Student: The target is nucleoside diphosphate kinase, with this sequence: MEKTFLMVKPDGVQRNLIGEIVSRFEKKGFQLAGAKLMSIPTELAEQHYGEHKERPFFGELVEFITSGPVFAMVWQGENVISTARLMMGATNPKDALPGTIRGDFGVTVGKNIIHGSDSPESAVREIGLFFKETELVEYTKLVNEWIY

The starting minibinder is: QSIVEEYESQGVETLEDGAQLMQSQLGKDDEDYIAPLLQAAMTKSPEENEKIAKEFTDPDDRKAYEIMVRAARKEAEEEAKAAQ

The two are predicted to dock like this:
């Protein structure tokens, strides 16, 4: 079953939104496979954003994501990558619909609360960057017959 | 026949359309990187945005950014006009 990487960014952690965000993905019916509060080392942040290394704002991206703790997560479910991004809402909270995370809680694009993998390829890469295999948990969710 | 040339020929009038162009040019759905570009397009002076555009080494990336900045200005002008 498809997995995605989600991360509550430093602004979302400071705004006490971890519990709300976890609740939304659980209620949607997705299965949590890993979760941790962490401080991202600079080297890891540089790897995460490495495709932008030669572009403007690379340093600012690294500085922001390392400015405070993040809550890193792996979720799994059918179409979880695309569905999670719909639940996050538009990148600019001004354009995010009510009912989405950014629409309900976001104000400015620079403080848009959450990161989610943009493709299956990115999900595999980002999960591998942030989680060891031993930090991921495989288990059967009995409720799946009521969701699928 | 680049994505930038195609969007340019259709006209880009809103920040949302400019952001979509930039995402398509840079690689789809990279929101963490698009966010600071959007912030700059909305809040930086024309001189600051010209300097930012020149930091892109890929000329199509630069053109996409310039189009997005122009669209941000057009959208701000239309919003100011509508509020009168």
């Amino acid at each position: 079953m498809e997995k995605t990487f989600l991360m509550v960014k430093p602004d979302g952690v400071q705004r006490n939104l971890i519990g709300e965000i976890v609740s939304r993905f659980e209620k949607k019916g997705f299965q949590l496979a890993g979760a941790k509060l962490m401080s991202i080392p600079t080297e890891l942040a540089e790897q995460h954003y490495g495709e932008h290394k030669e572009r403007p704002f690379f340093g600012e991206l690294v500085e922001f994501i390392t400015s405070g703790p993040v809550f890193a997560m792996v979720w799994q479910g059918e179409n979880v990558i695309s569905t999670a991004r719909l639940m996050m809402g538009a990148t600019n909270p001004k354009d995010a619909l009510p009912g989405t995370i950014r629409g309900d809680f976001g104000v400015t694009v620079g403080k848009n609360i959450i990161h989610g993998s943009d493709s299956p390829e990115s999900a595999v890469r980002e999960i591998g960057l942030f989680f060891k295999e031993t930090e991921l948990v495989e288990y059967t969710k009995l409720v799946n017959e009521w969701i699928y | 026949q680049s994505i930038v040339e195609e969007y340019e020929s259709q006209g880009v009038e809103t920040l949302e359309d400019g952001a979509q162009l930039m995402q398509s040019q840079l690689g789809k759905d990279d929101e963490d990187y698009i966010a600071p570009l959007l912030q700059a397009a909305m809040t930086k002076s024309p001189e600051e945005n010209e300097k930012i555009a020149k930091e892109f080494t890929d000329p199509d990336d630069r053109k996409a950014y310039e189009i997005m900045v122009r669209a941000a200005r057009k959208e701000a002008e239309e919003e100011a006009k509508a509020a009168q």

Tutor: None of these binders has been made or tested; all structures and outcomes are predictions.

Student: How does a candidate with Pro36Tyr and Ile52Trp compare with the starting design, our parent?

Tutor: It closely matches the parent in predicted affinity, so neither change is kept. In binder helix 3, Pro36 rests against the target's Phe57 and Leu61; tyrosine keeps Phe57 but trades Leu61 for Glu60. In helix 4, Trp52 covers the target's Pro56 and Phe57 as isoleucine does. This patch seems to accept larger rings without rewarding them.

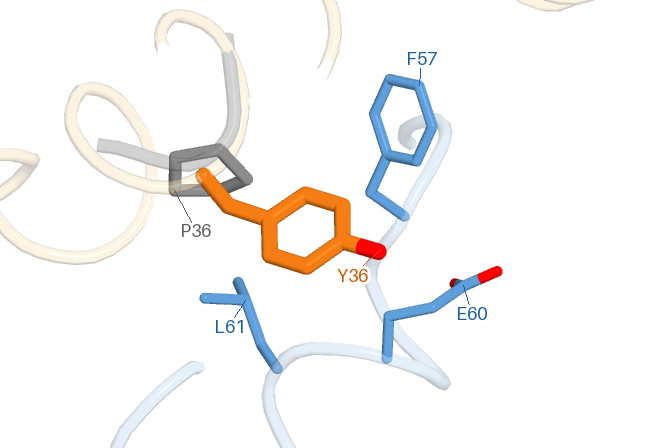
Pro36Tyr beside Phe57, Glu60 and Leu61, with the old side chain gray, the new one orange and the target's residues blue. Here and below, any dashes link polar atoms that lie close in one sampled model; the discussion ignores those that don't recur across predictions.

Student: Does Asp29Glu with Glu55Ser favour binding or disfavour it?

Tutor: It strongly disfavours it in the prediction. The binder's loop residue Asp29 makes a salt bridge and a backbone hydrogen bond with the target's Arg85, whereas Glu29 here only grazes Asp118. In helix 4, serine gives up most of Glu55's contact with the target's Pro56. Either loss could matter.

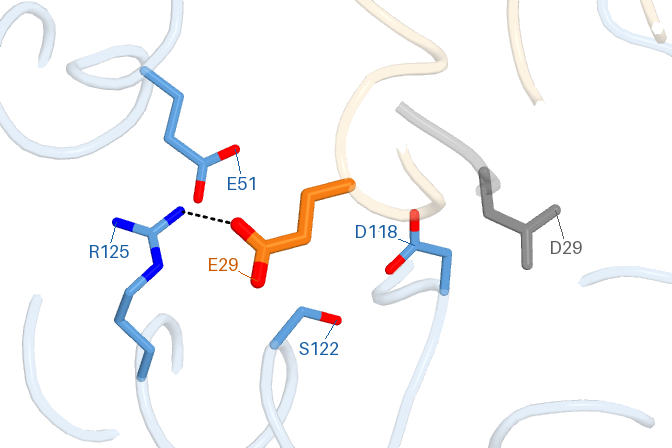
Asp29Glu near the target's Glu51, Asp118, Ser122 and Arg125, with the old binder laid onto the new pose.

Student: True or false: Glu31Asp with Met42Gln would outperform the parent.

Tutor: False, it is predicted to bind far worse. Both lie in helix 3. Asp31 keeps the salt bridges to the target's Arg85 and Arg102, but polar Gln42 loses methionine's contact with the target's Val109. The binder's Asp32 and Tyr33 also lose some contacts, so the cause is hard to assign.

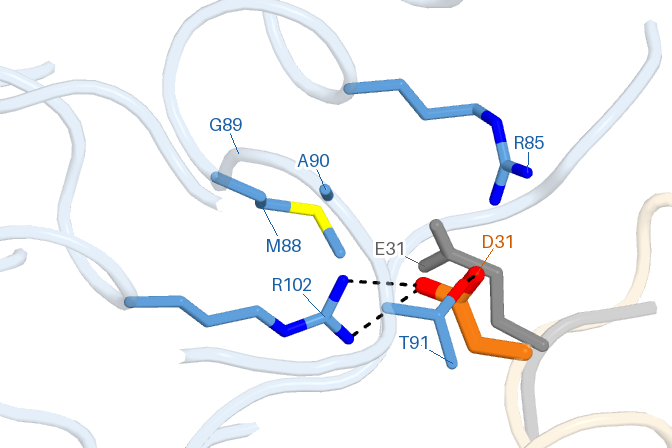
Glu31Asp among the target's Arg85, Thr91 and Arg102.

Student: How does Glu31Asp compare with the parent when paired with Gln23Lys?

Tutor: It outperforms it in predicted binding and becomes the new parent. Asp31 retains the salt bridges and the hydrogen bond to the target's Thr91, and now fits closely against Arg102 rather than Arg85. Lys23, in helix 2, only brushes Thr91, as glutamine does. Neither change can be credited alone, but aspartate is evidently acceptable at 31, which casts suspicion on Met42Gln in the previous candidate.

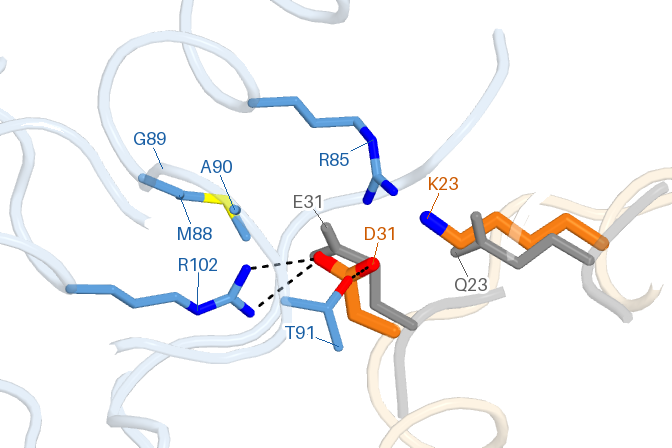
Glu31Asp and Gln23Lys with the target's Arg85, Thr91 and Arg102.

Student: Does Asp29Glu with Pro36Ala favour binding or disfavour it?

Tutor: Neither, it seems from the prediction, and the parent stays. This time Glu29 preserves aspartate's bonds to the target's Arg85 and Asp118, while Ala36 keeps the target's Phe57 and loses Leu61. Holding Arg85 may matter more than which acid does it.

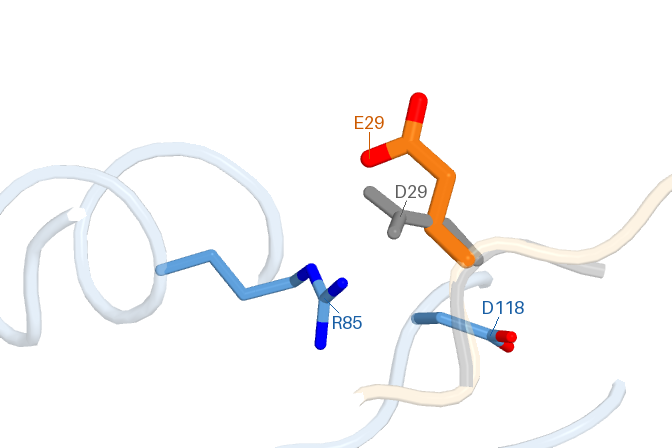
Asp29Glu beside the target's Arg85 and Asp118.

Student: True or false: Tyr33Gln with Leu37Met would beat the parent.

Tutor: False, it is expected to underperform. In helix 3, Tyr33 lies against the target's His52, Arg55 and Leu61 and hydrogen-bonds to the backbone of Pro56. Glutamine keeps only His52. Since Met37 meets the target's Phe57 as leucine does, the missing tyrosine is the likelier cause.

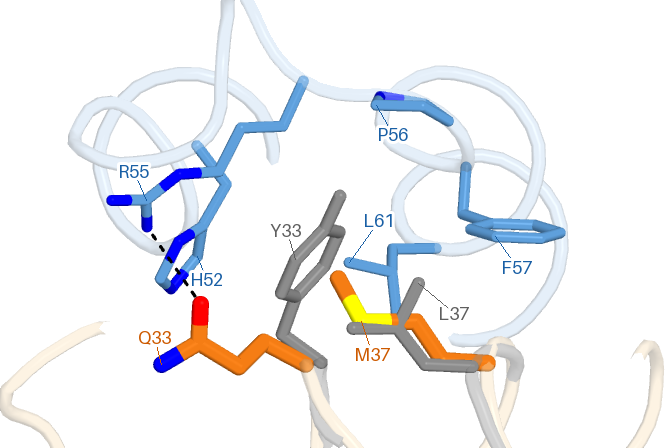
Tyr33Gln and Leu37Met with the target's His52, Arg55, Pro56, Phe57 and Leu61.

Student: How does Asp29Tyr with Asp32Trp measure up?

Tutor: Its predicted affinity falls far short of the parent's. Asp32, in helix 3, forms a salt bridge with the target's Lys9 and hydrogen bonds with Tyr49 and His115. Tryptophan touches more of that pocket, including Met7 and Ile65, but loses the bonds to Lys9 and Tyr49. Tyr29 lets go of the target's Arg85 and leans on Asp118. Added bulk apparently cannot replace the paired charges.

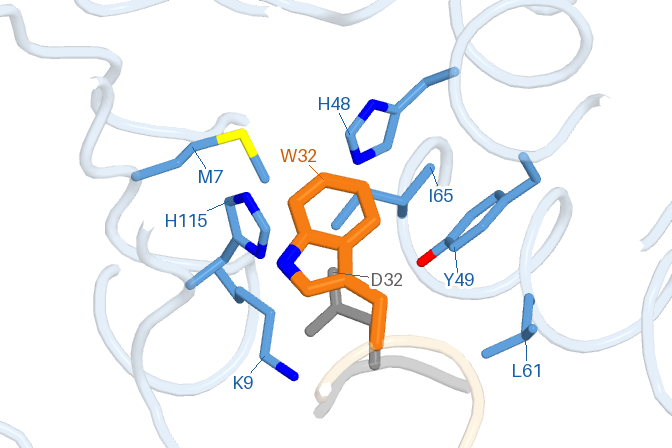
Asp32Trp among the target's Met7, Lys9, Tyr49, Ile65 and His115.

Student: Does Asp31Arg with Leu37Asp help binding or hinder it?

Tutor: It is predicted to hinder it severely. No reliable bound arrangement emerges, so there are no new contacts to interpret. In the parent, Asp31 pairs with the target's Arg85 and Arg102, which would probably repel arginine, and Leu37 touches the target's Phe57, a poor partner for a carboxylate.

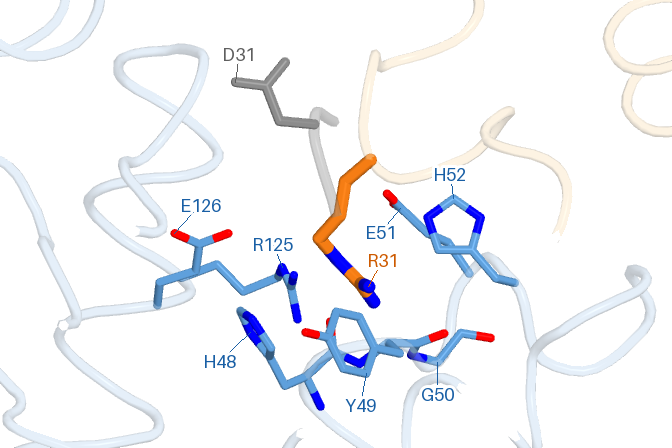
Asp31Arg laid onto the parent's pose, with the target's His48, Tyr49, Glu51, His52 and Glu126.

Student: True or false: Lys23Thr with Tyr33Ser would bind better than the parent.

Tutor: False, its computed binding is far weaker. Thr23 loses lysine's faint contact with the target's Thr91, and of tyrosine's target partners Ser33 reaches only His52. As with glutamine, this suggests that a smaller polar side chain cannot span the surface the ring covers.

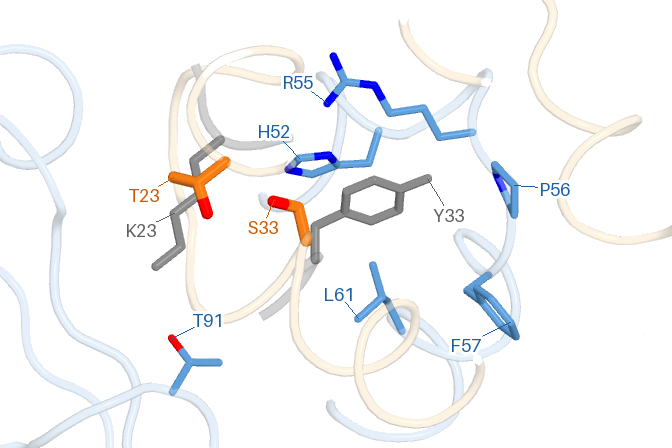
Tyr33Ser and Lys23Thr with the target's His52, Arg55, Leu61 and Thr91.

Student: Where does Asp32Tyr with Ala35Trp stand against the parent?

Tutor: Far below it in predicted affinity. Tyr32 sits among the target's His48, Tyr49 and His115 and bonds to the His48 backbone, but has no charge to offer Lys9. Trp35, also in helix 3, extends alanine's contact with the target's Val109 to Leu61 and Gly110. The lost salt bridge is a plausible cause, though crowding could contribute.

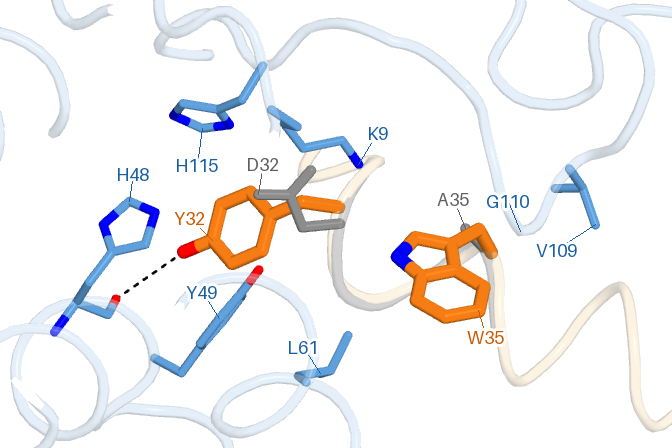
Asp32Tyr and Ala35Trp with the target's Lys9, His48, Tyr49, Val109 and His115.

Student: Does Leu38Met with Asp61Glu favour binding or disfavour it?

Tutor: It favours it in the prediction, and both changes pass into the parent. In helix 3, Met38 keeps leucine's contacts with the target's Thr91 and Val109 and also reaches Asn92. In helix 5, Glu61 maintains aspartate's salt bridge to the target's Arg55. Longer, flexible side chains may reach these partners more comfortably, though either change could be responsible.

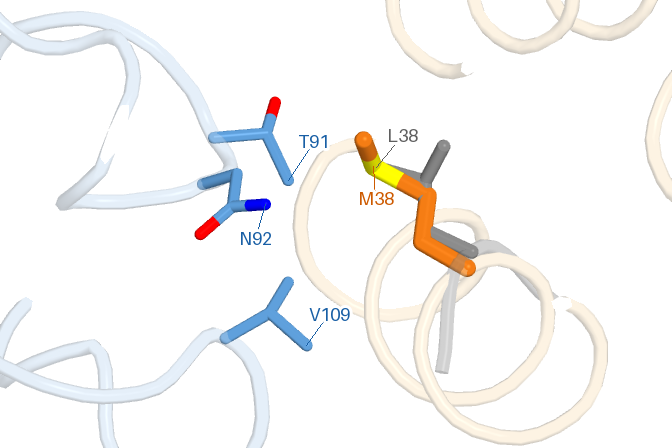
Leu38Met beside the target's Thr91, Asn92 and Val109.

Student: True or false: Ser24Ala with Ile34Thr would outperform this parent.

Tutor: True, it is predicted to bind better, and it takes over as parent. The contacts do not explain why. Position 24, in helix 2, has no lasting contact with the target before or after, and position 34, in helix 3, only skims the target's Thr91 with either side chain.

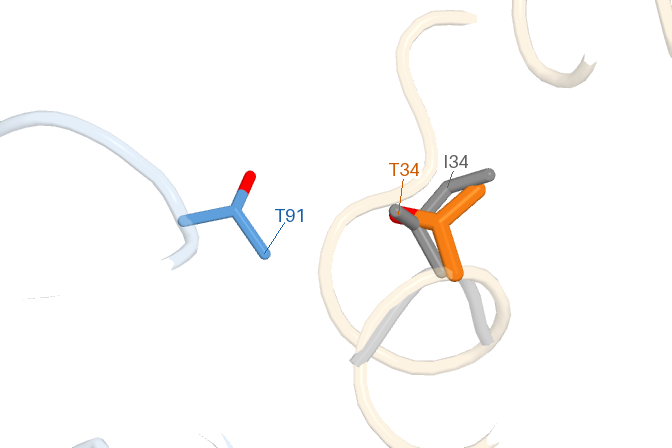
Ile34Thr near the target's Thr91.

Student: How does Asp31Gly with Glu75Ser compare?

Tutor: It falls short of the parent in modelled binding. Glycine has no side chain to continue Asp31's bonds to the target's Arg85, Arg102 and Thr91. In helix 5, serine drops Glu75's salt bridge to the target's Lys94. Both remove an acid facing positive charge, which probably accounts for the decline.

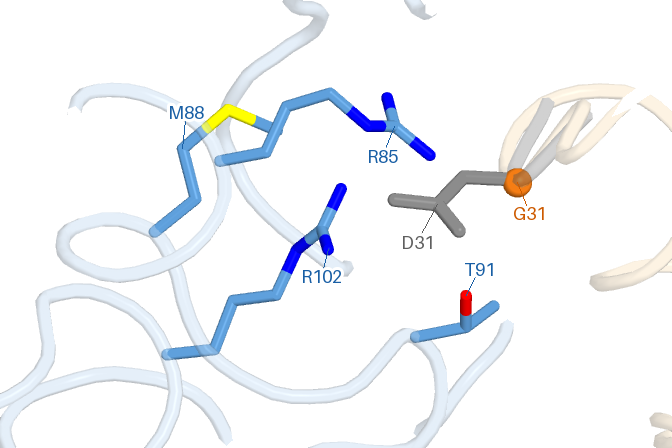
Asp31Gly among the target's Arg85, Met88, Thr91 and Arg102.

Student: Is binding favoured or disfavoured by Asp32Gly with Glu55Val?

Tutor: Heavily disfavoured, by prediction. Gly32 loses the target's Lys9, Tyr49 and His115 and scarcely reaches Leu61. Val55 still rests on the target's Pro56 as glutamate does, so the emptied pocket is the more likely explanation.

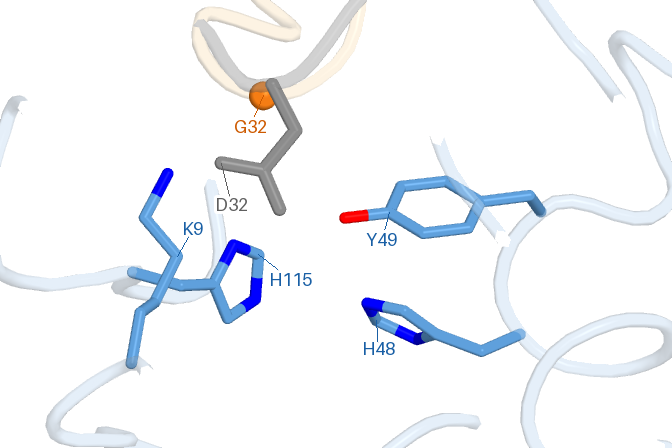
Asp32Gly with the target's Lys9, His48, Tyr49 and His115.

Student: True or false: Asp30Tyr with Asp32Trp would improve on the parent.

Tutor: False, it is expected to bind far worse. In the binder's loop, Tyr30 removes a negative charge near the target's Glu51 and Asp118, and exchanges a hydrogen bond to His52 for a backbone one to Asp118. Trp32 hydrogen-bonds to the target's His48, His115 and Glu126. Neither the eased repulsion nor these bonds appear to make up for losing the Lys9 salt bridge.

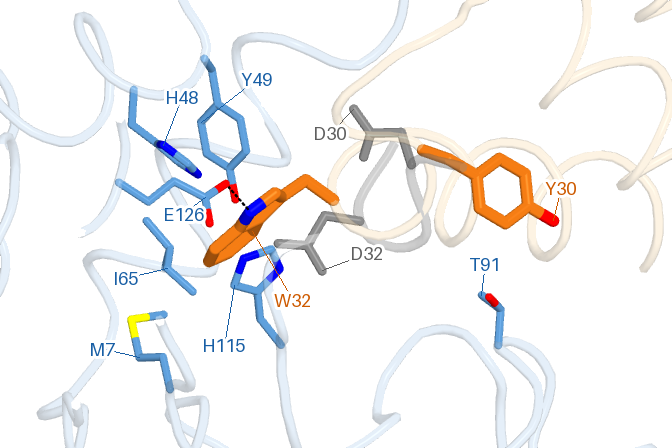
Asp32Trp and Asp30Tyr with the target's His48, Tyr49, His115 and Glu126.

Student: How does Lys28Asn with Asp32Ile fare against the parent?

Tutor: It falls far short in predicted affinity. In the loop, Asn28 replaces lysine's salt bridge to the target's Glu51 with a hydrogen bond. Ile32 still touches the target's Tyr49 and His115, but makes none of aspartate's polar bonds. Simply occupying the pocket seems insufficient.

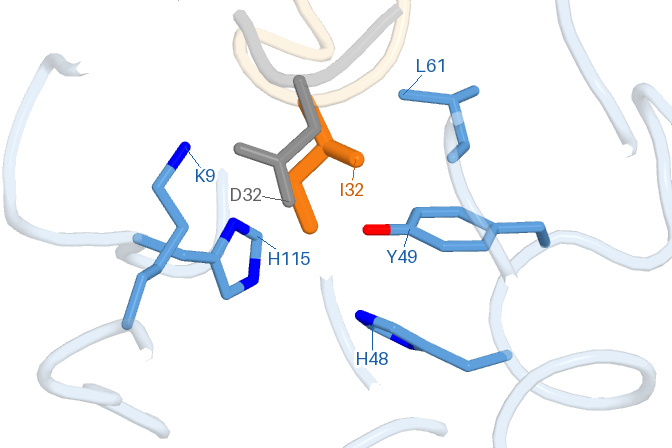
Asp32Ile among the target's Lys9, Tyr49 and His115.

Student: Which design comes out best overall?

Tutor: The one carrying Gln23Lys, Ser24Ala, Glu31Asp, Ile34Thr, Leu38Met and Asp61Glu, which is predicted to bind far better than the start. Its sequence is: QSIVEEYESQGVETLEDGAQLMKAQLGKDDDDYTAPLMQAAMTKSPEENEKIAKEFTDPDERKAYEIMVRAARKEAEEEAKAAQ

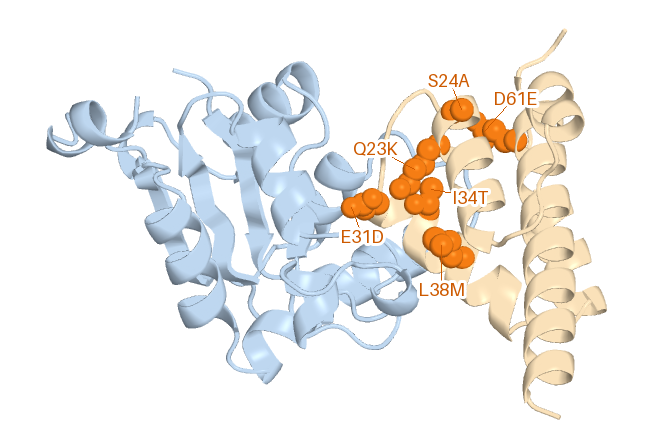
The whole final complex, with the target pale blue, the binder pale orange and side chains that differ from the start as orange spheres.

Student: What does this target want from a binder?

Tutor: The predictions favour acids around the start of helix 3: Asp32 for the target's Lys9, Tyr49 and His115, Asp31 for its Arg85, Arg102 and Thr91, and an acid at 29 that holds its Arg85. Alongside, they favour Tyr33 across the target's His52, Arg55 and Leu61, with nonpolar side chains at 37 for its Phe57 and at 38 and 42 for its Val109. In the best design, Lys28 pairs with the target's Glu51, Glu61 with its Arg55, and Glu75 and Glu79 with its Lys94. Binder positions 36 and 52 appear more tolerant.

They argue against replacing Asp32 with an aromatic residue, isoleucine or glycine, removing or reversing the charge at 31, shrinking Tyr33, or making 37 or 42 polar. Because the changes come in pairs, each preference is an inference, best supported at 32 and 33, where different replacements point the same way.